# Minibinder substitutions against Protein yippee

Target, Protein yippee: MGRIFLEHLGGLKLFNCAQCHTNLTNRSQLISTRFTGATGRAYLFKRVVNLTFSNIQERVMLTGRHMVRDVMCKNCGAKLGWMYEFATEESQKYKEGRVILEYALITEAEGFPSEAATTSH

Starting minibinder and first parent: SYEKTFNLIVEEASKEFPVDIDDIEKFVDIVLKKLRRNPNVPLEEVKEGVSKKFGVDDPDSKLFRKLMRIARRVMRRHQ

All structures and binding outcomes described here were predicted computationally, not measured.

## Gly55Tyr

The first mutant put tyrosine in place of Gly55, a binder loop residue that only grazed the target's Glu89. Were the binder to take on Gly55Tyr, the predicted result would be weaker binding. The mutant could not be placed reliably on the target, so its contacts were unknown. The loop may have needed glycine's backbone freedom or lacked room for a ring.

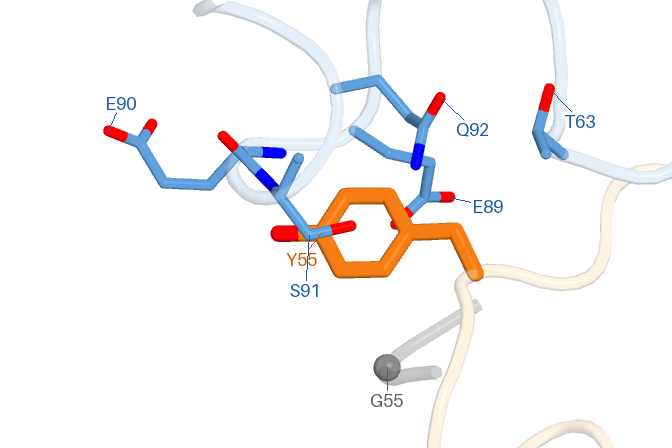
Gly55Tyr laid onto the parent's pose, with the old residue in gray, the new one in orange and target residues Thr63, Glu89, Glu90, Ser91 and Gln92 in blue. The close-ups each come from a single predicted structure, whose polar contacts are dashed; a bond that most other predictions lack is treated as absent in the text.

## Leu63Val

Leu63, in the binder's fourth helix, rested against the target's Val60, Met61 and Leu62. The binder with valine here underperformed the parent in the prediction. No dependable bound structure emerged. Valine is hydrophobic too, but it is shorter and less suited to a helix, so it probably covered this nonpolar patch less well.

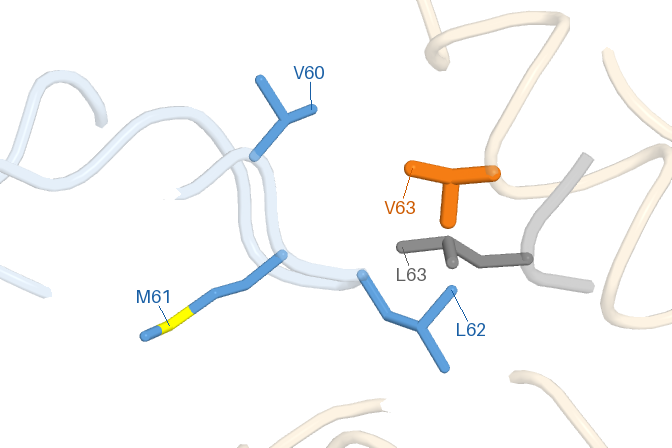
Leu63Val beside target residues Val60, Met61 and Leu62.

## Leu63Asp

The same binder leucine, lying on the target's Val60, Met61 and Leu62, was next changed to aspartate. All told, the Leu63Asp mutant was predicted to bind the target more weakly. Its position on the target was also uncertain. A likely reason was that a short, charged side chain supplies little hydrophobic surface and is costly to bury.

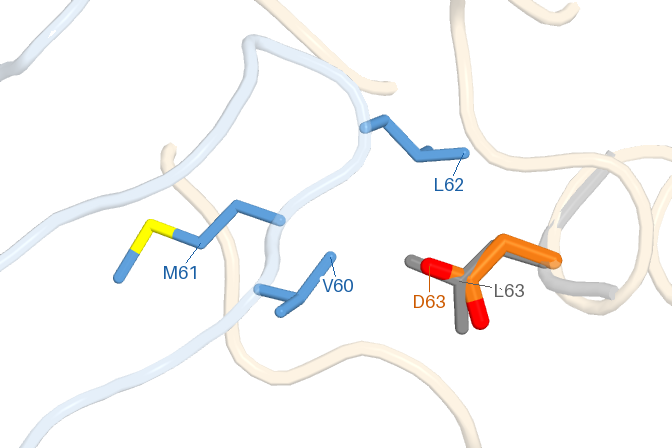
Leu63Asp laid onto the parent's pose, with target residues Val60, Met61 and Leu62.

## Phe27Glu

Phe27, in the binder's second helix, lay against Leu62 and Thr63 in a target loop. With glutamate in its place, the expected result was a loss of binding strength. The model gave no trustworthy pose, but trading an aromatic ring for a carboxylate plausibly removed nonpolar cover from the target's Leu62.

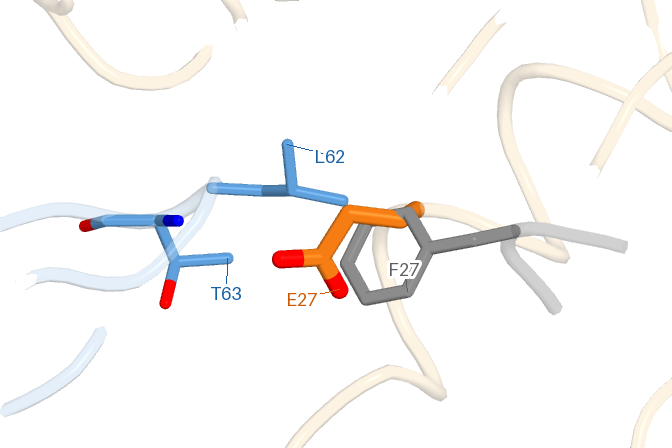
Phe27Glu beside target residues Leu62 and Thr63.

## Val56Asn

The binder's loop residue Val56 made only glancing contact with the target's Leu62, Thr63 and Gly64. The binder with Val56Asn roughly matched the parent in predicted binding. Asn56 found no steady partner, while the binder shifted and brought its Val19 against the target's Met61. That contact may have offset the little that was lost. The starting design remained the parent.

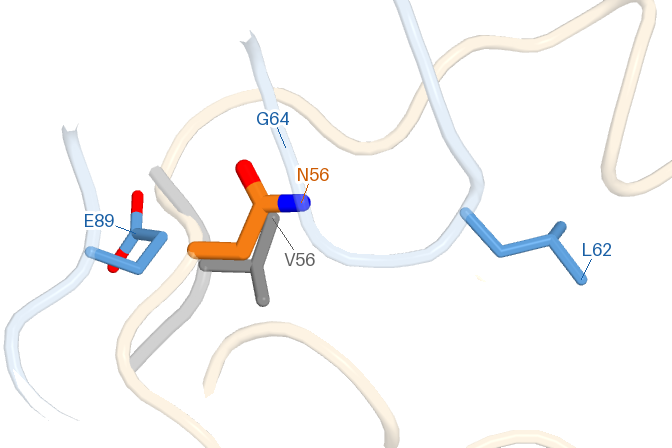
Val56Asn with the parent laid onto the mutant's pose, showing target residues Leu62, Gly64 and Glu89.

## Asp57Lys

Asp57, in the same binder loop, held its negative charge close to that of the target's Glu89. Overall, the Asp57Lys mutant was computed to bind far more strongly, and it became the parent. Lys57 made a hydrogen bond to Glu89 that involved the backbone. No salt bridge was seen, so the gain probably came from removing the repulsion and letting the loop settle against the target.

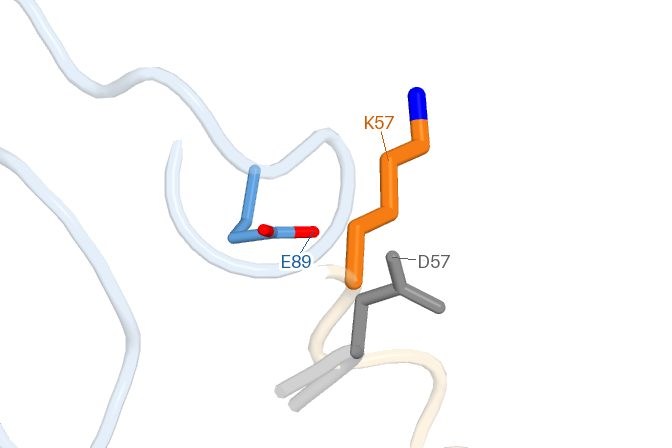
Asp57Lys beside target residue Glu89.

## Val19Gly

In the new parent, the binder's loop residue Val19 was hydrogen bonded to the target's Thr36, including a link from backbone to backbone. Changing it to glycine gave a large predicted improvement in binding, and the design carrying both Asp57Lys and Val19Gly became the parent.

Gly19 kept the bond between the backbones, although its other hydrogen bonding to Thr36 was lost, as was that of the binder's Phe17. The contacts therefore did not explain the gain. Glycine may have let the loop fit the target with less strain or crowding.

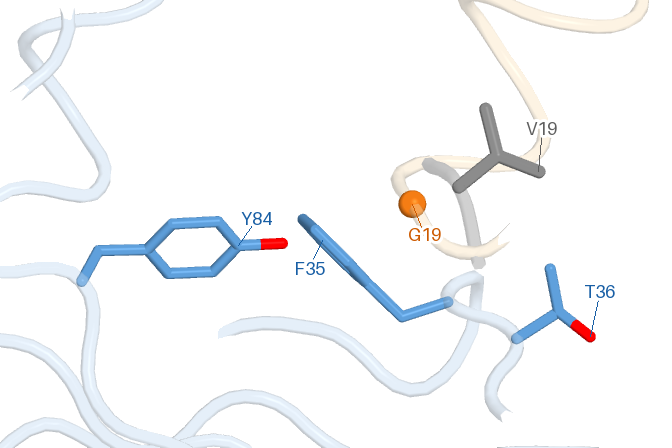
Val19Gly with target residues Phe35, Thr36 and Tyr84.

## Asp22Tyr

Asp22, in the binder's second helix, formed a salt bridge with the target's Arg34. The binder with Asp22Tyr fell short of the parent in modelled binding. Tyr22 only brushed Arg34, and the binder's Ile21 came away from the target's Arg41. The ring seemed to give up a polar interaction without supplying another, while disturbing the packing next door.

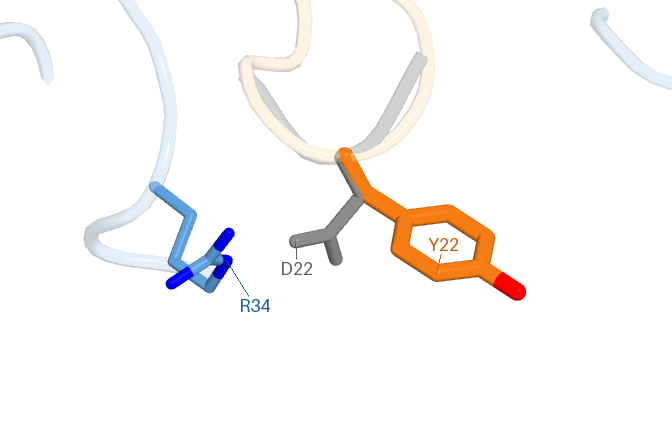
Asp22Tyr beside target residue Arg34.

## Asp22Lys

Lysine reversed the charge of the binder's Asp22, the partner of the target's Arg34. On balance, the Asp22Lys mutant was predicted to bind about as well as the parent, and it was not carried forward. The salt bridge was gone, but Lys22 hydrogen bonded to the target's Tyr94. This suggested that another polar contact could stand in for the bridge.

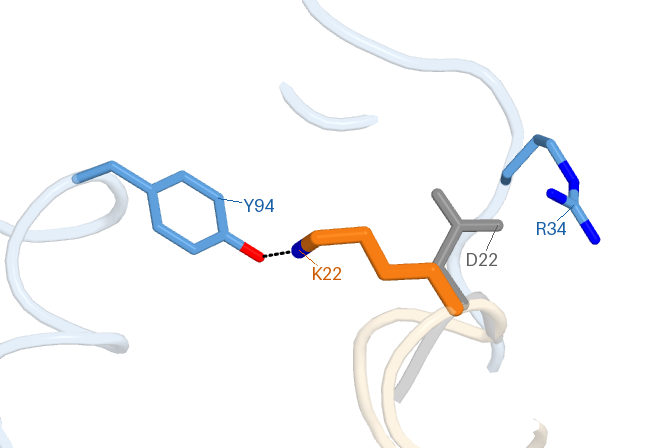
Asp22Lys with target residues Arg34 and Tyr94.

## Phe17Leu

Phe17 reached from a binder loop to press against the target's Leu62. Were leucine to take its place, the computed result would be a large loss of binding. Leu17 made a backbone hydrogen bond to the target's Thr36 but no longer packed against Leu62. The hydrogen bond was apparently a poor exchange for the ring's hydrophobic contact.

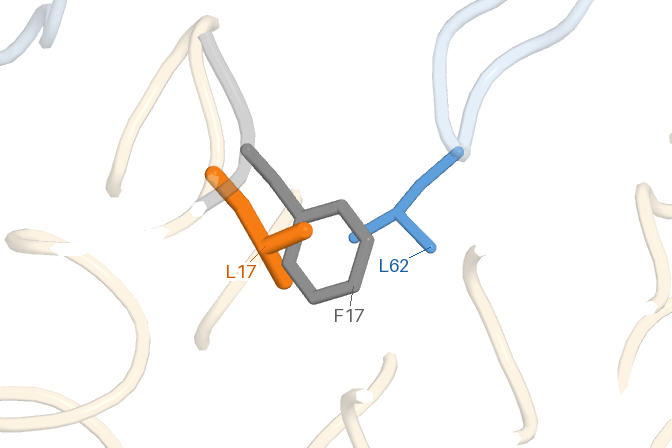
Phe17Leu beside target residue Leu62.

## Phe17Thr

The binder's Phe17, with its ring on the target's Leu62, was also changed to threonine. This mutant was predicted to trail the parent by a wide margin. Thr17 still met Leu62, but contacts disappeared elsewhere: binder Ser14 with target Thr36, binder Asp23 with target Gln92, and binder Phe27 with target Thr63. Together, the two mutants at this position suggested that the large ring both covered Leu62 and helped seat the surrounding interface.

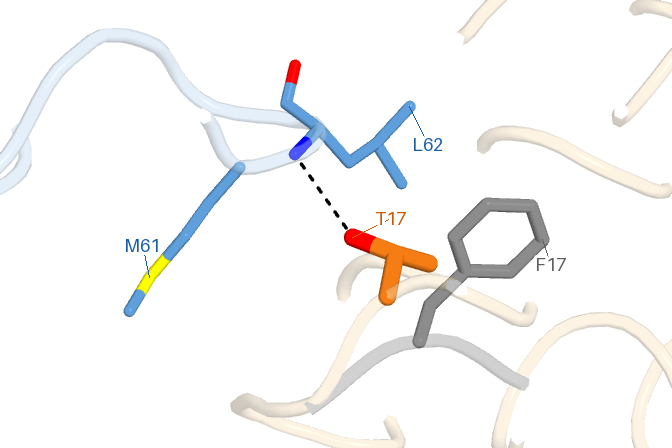
Phe17Thr with target residues Met61 and Leu62.

## Glu44Lys

Glu44, in the binder's third helix, had no lasting contact with the target. All told, the Glu44Lys mutant was expected to bind much as the parent did, and glutamate was kept. Lys44 likewise had no partner on the target, so the charge reversal was probably too far from the interface to matter.

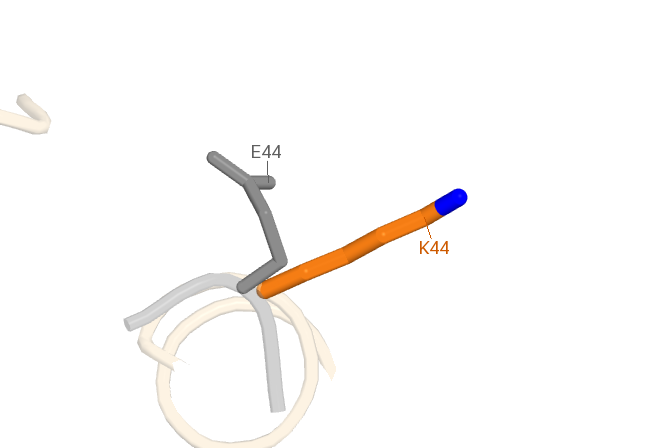
Glu44Lys, with no target residue near enough to be drawn.

## Ile24Leu

Ile24, in the binder's second helix, lightly touched the target's Thr36 and Leu62. Swapping it for leucine left predicted binding essentially unchanged, and the parent was retained. Leu24 grazed only Leu62. The binder's Phe17 regained a backbone hydrogen bond to the target's Thr36, while its Ile21 lost contact with the target's Arg41. These small changes may have cancelled out.

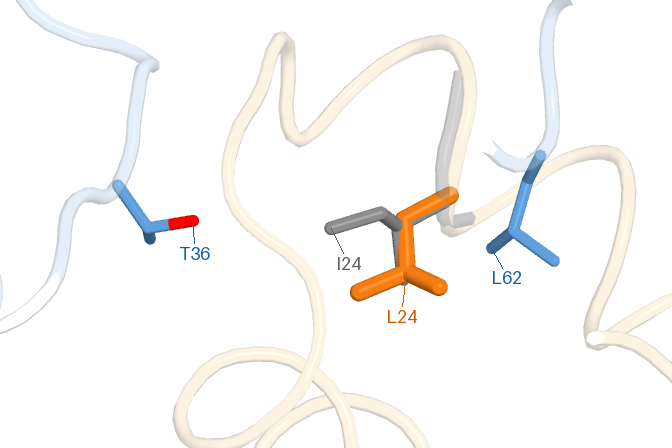
Ile24Leu with target residues Thr36 and Leu62.

## Asp23Leu

Asp23, also in the binder's second helix, sat against the target's Thr63 and hydrogen bonded to its Gln92. The binder with Asp23Leu greatly underperformed the parent in the prediction. Leu23 stayed against Thr63 but lost the hydrogen bond, and the binder's Val56 no longer packed against Thr63. This site appeared to need a polar group, which extra hydrophobic surface could not replace.

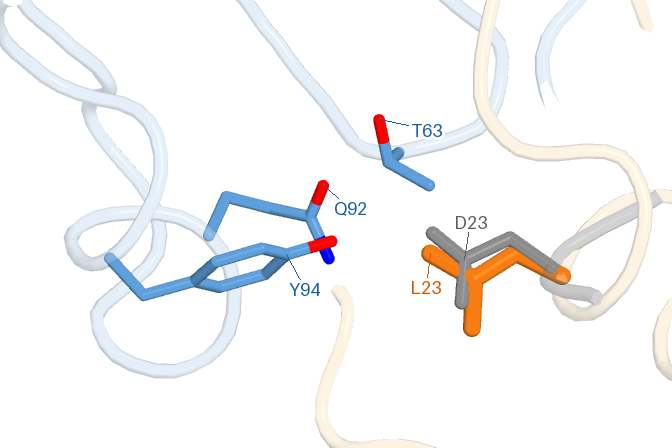
Asp23Leu with target residues Thr63, Gln92 and Tyr94.

## Phe27Ser

In the parent, the binder's Phe27 still covered the target's Leu62 and Thr63. Overall, the Phe27Ser mutant was modelled to bind more weakly. Ser27 scarcely reached Leu62, and the binder's Lys57 lost its hydrogen bond to the target's Glu89. Serine was probably too small and polar to fill the space left by the ring.

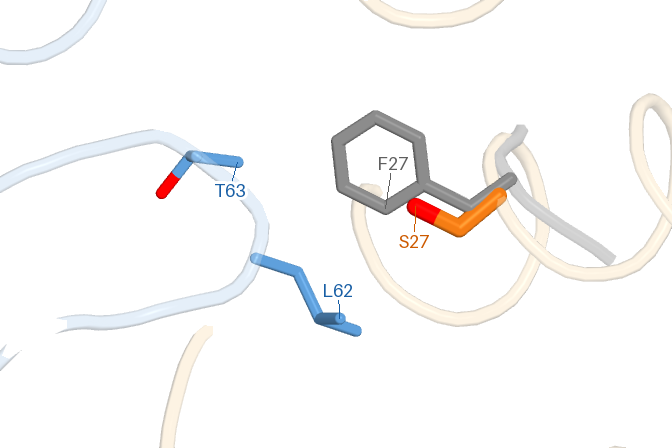
Phe27Ser beside target residues Leu62 and Thr63.

## Phe27Tyr

Tyrosine added a hydroxyl to the binder's Phe27 ring, which lay on the target's Leu62 and Thr63. The predicted result of this substitution was a drop in binding. Tyr27 kept both contacts, but the binder's Val56 lost its packing against the target's Thr63. The hydroxyl may have crowded the site or been unfavorable to bury, in keeping with the other polar replacements at this position.

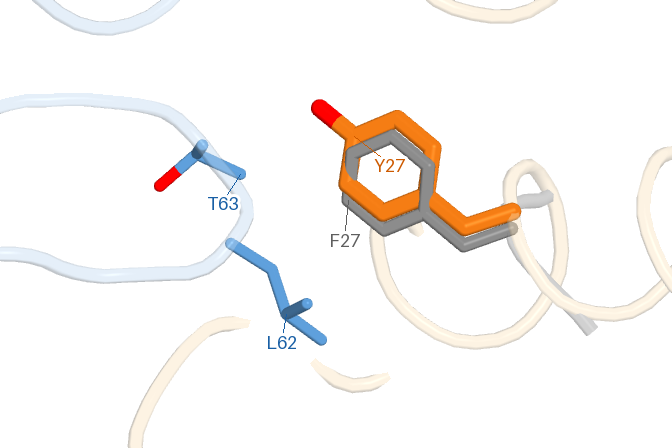
Phe27Tyr beside target residues Leu62 and Thr63.

## Val19Gly with Asp57Lys

The best design in the series carried Val19Gly and Asp57Lys. It was predicted to bind far more strongly than the starting design, and its interface was modelled with confidence.

Final minibinder: SYEKTFNLIVEEASKEFPGDIDDIEKFVDIVLKKLRRNPNVPLEEVKEGVSKKFGVKDPDSKLFRKLMRIARRVMRRHQ

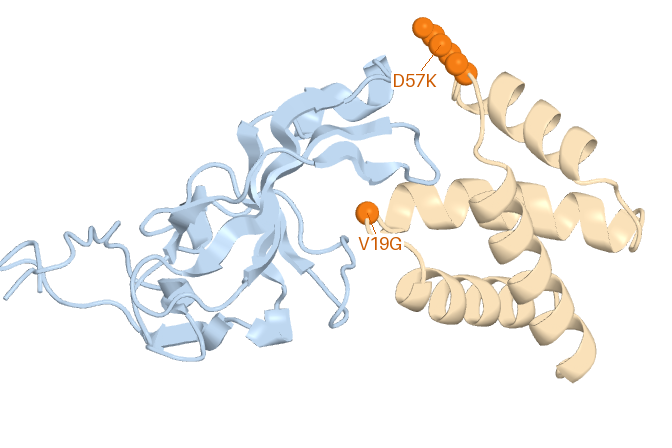
The whole final complex, with the target in pale blue, the binder in pale orange and the Val19Gly and Asp57Lys substitutions as orange spheres.

## What the predictions favored

The predictions favored large nonpolar side chains around the target's stretch from Val60 to Thr63. The binder's Phe17, Phe27, Leu63 and Phe64 all converged on the target's Leu62. Phenylalanine was the best residue tried at binder positions 17 and 27, and leucine at 63, while Phe64 was never varied. Smaller or more polar replacements were the ones to avoid, especially at 17.

Along the target loop from Arg34 to Thr36, glycine was much preferred to valine at binder position 19, where the backbone bonded to Thr36. The binder's Ile21 added packing and a backbone bond to Arg34, and its Asp22 and Glu25 formed salt bridges with that arginine. Position 22 tolerated lysine, which found another polar partner, but did less well with tyrosine.

Near the target's Glu89 and Gln92, the predictions favored lysine at binder position 57 and a hydrogen-bonding aspartate at 23. They argued against placing a negative charge beside Glu89 or facing Gln92 with a purely hydrophobic side chain.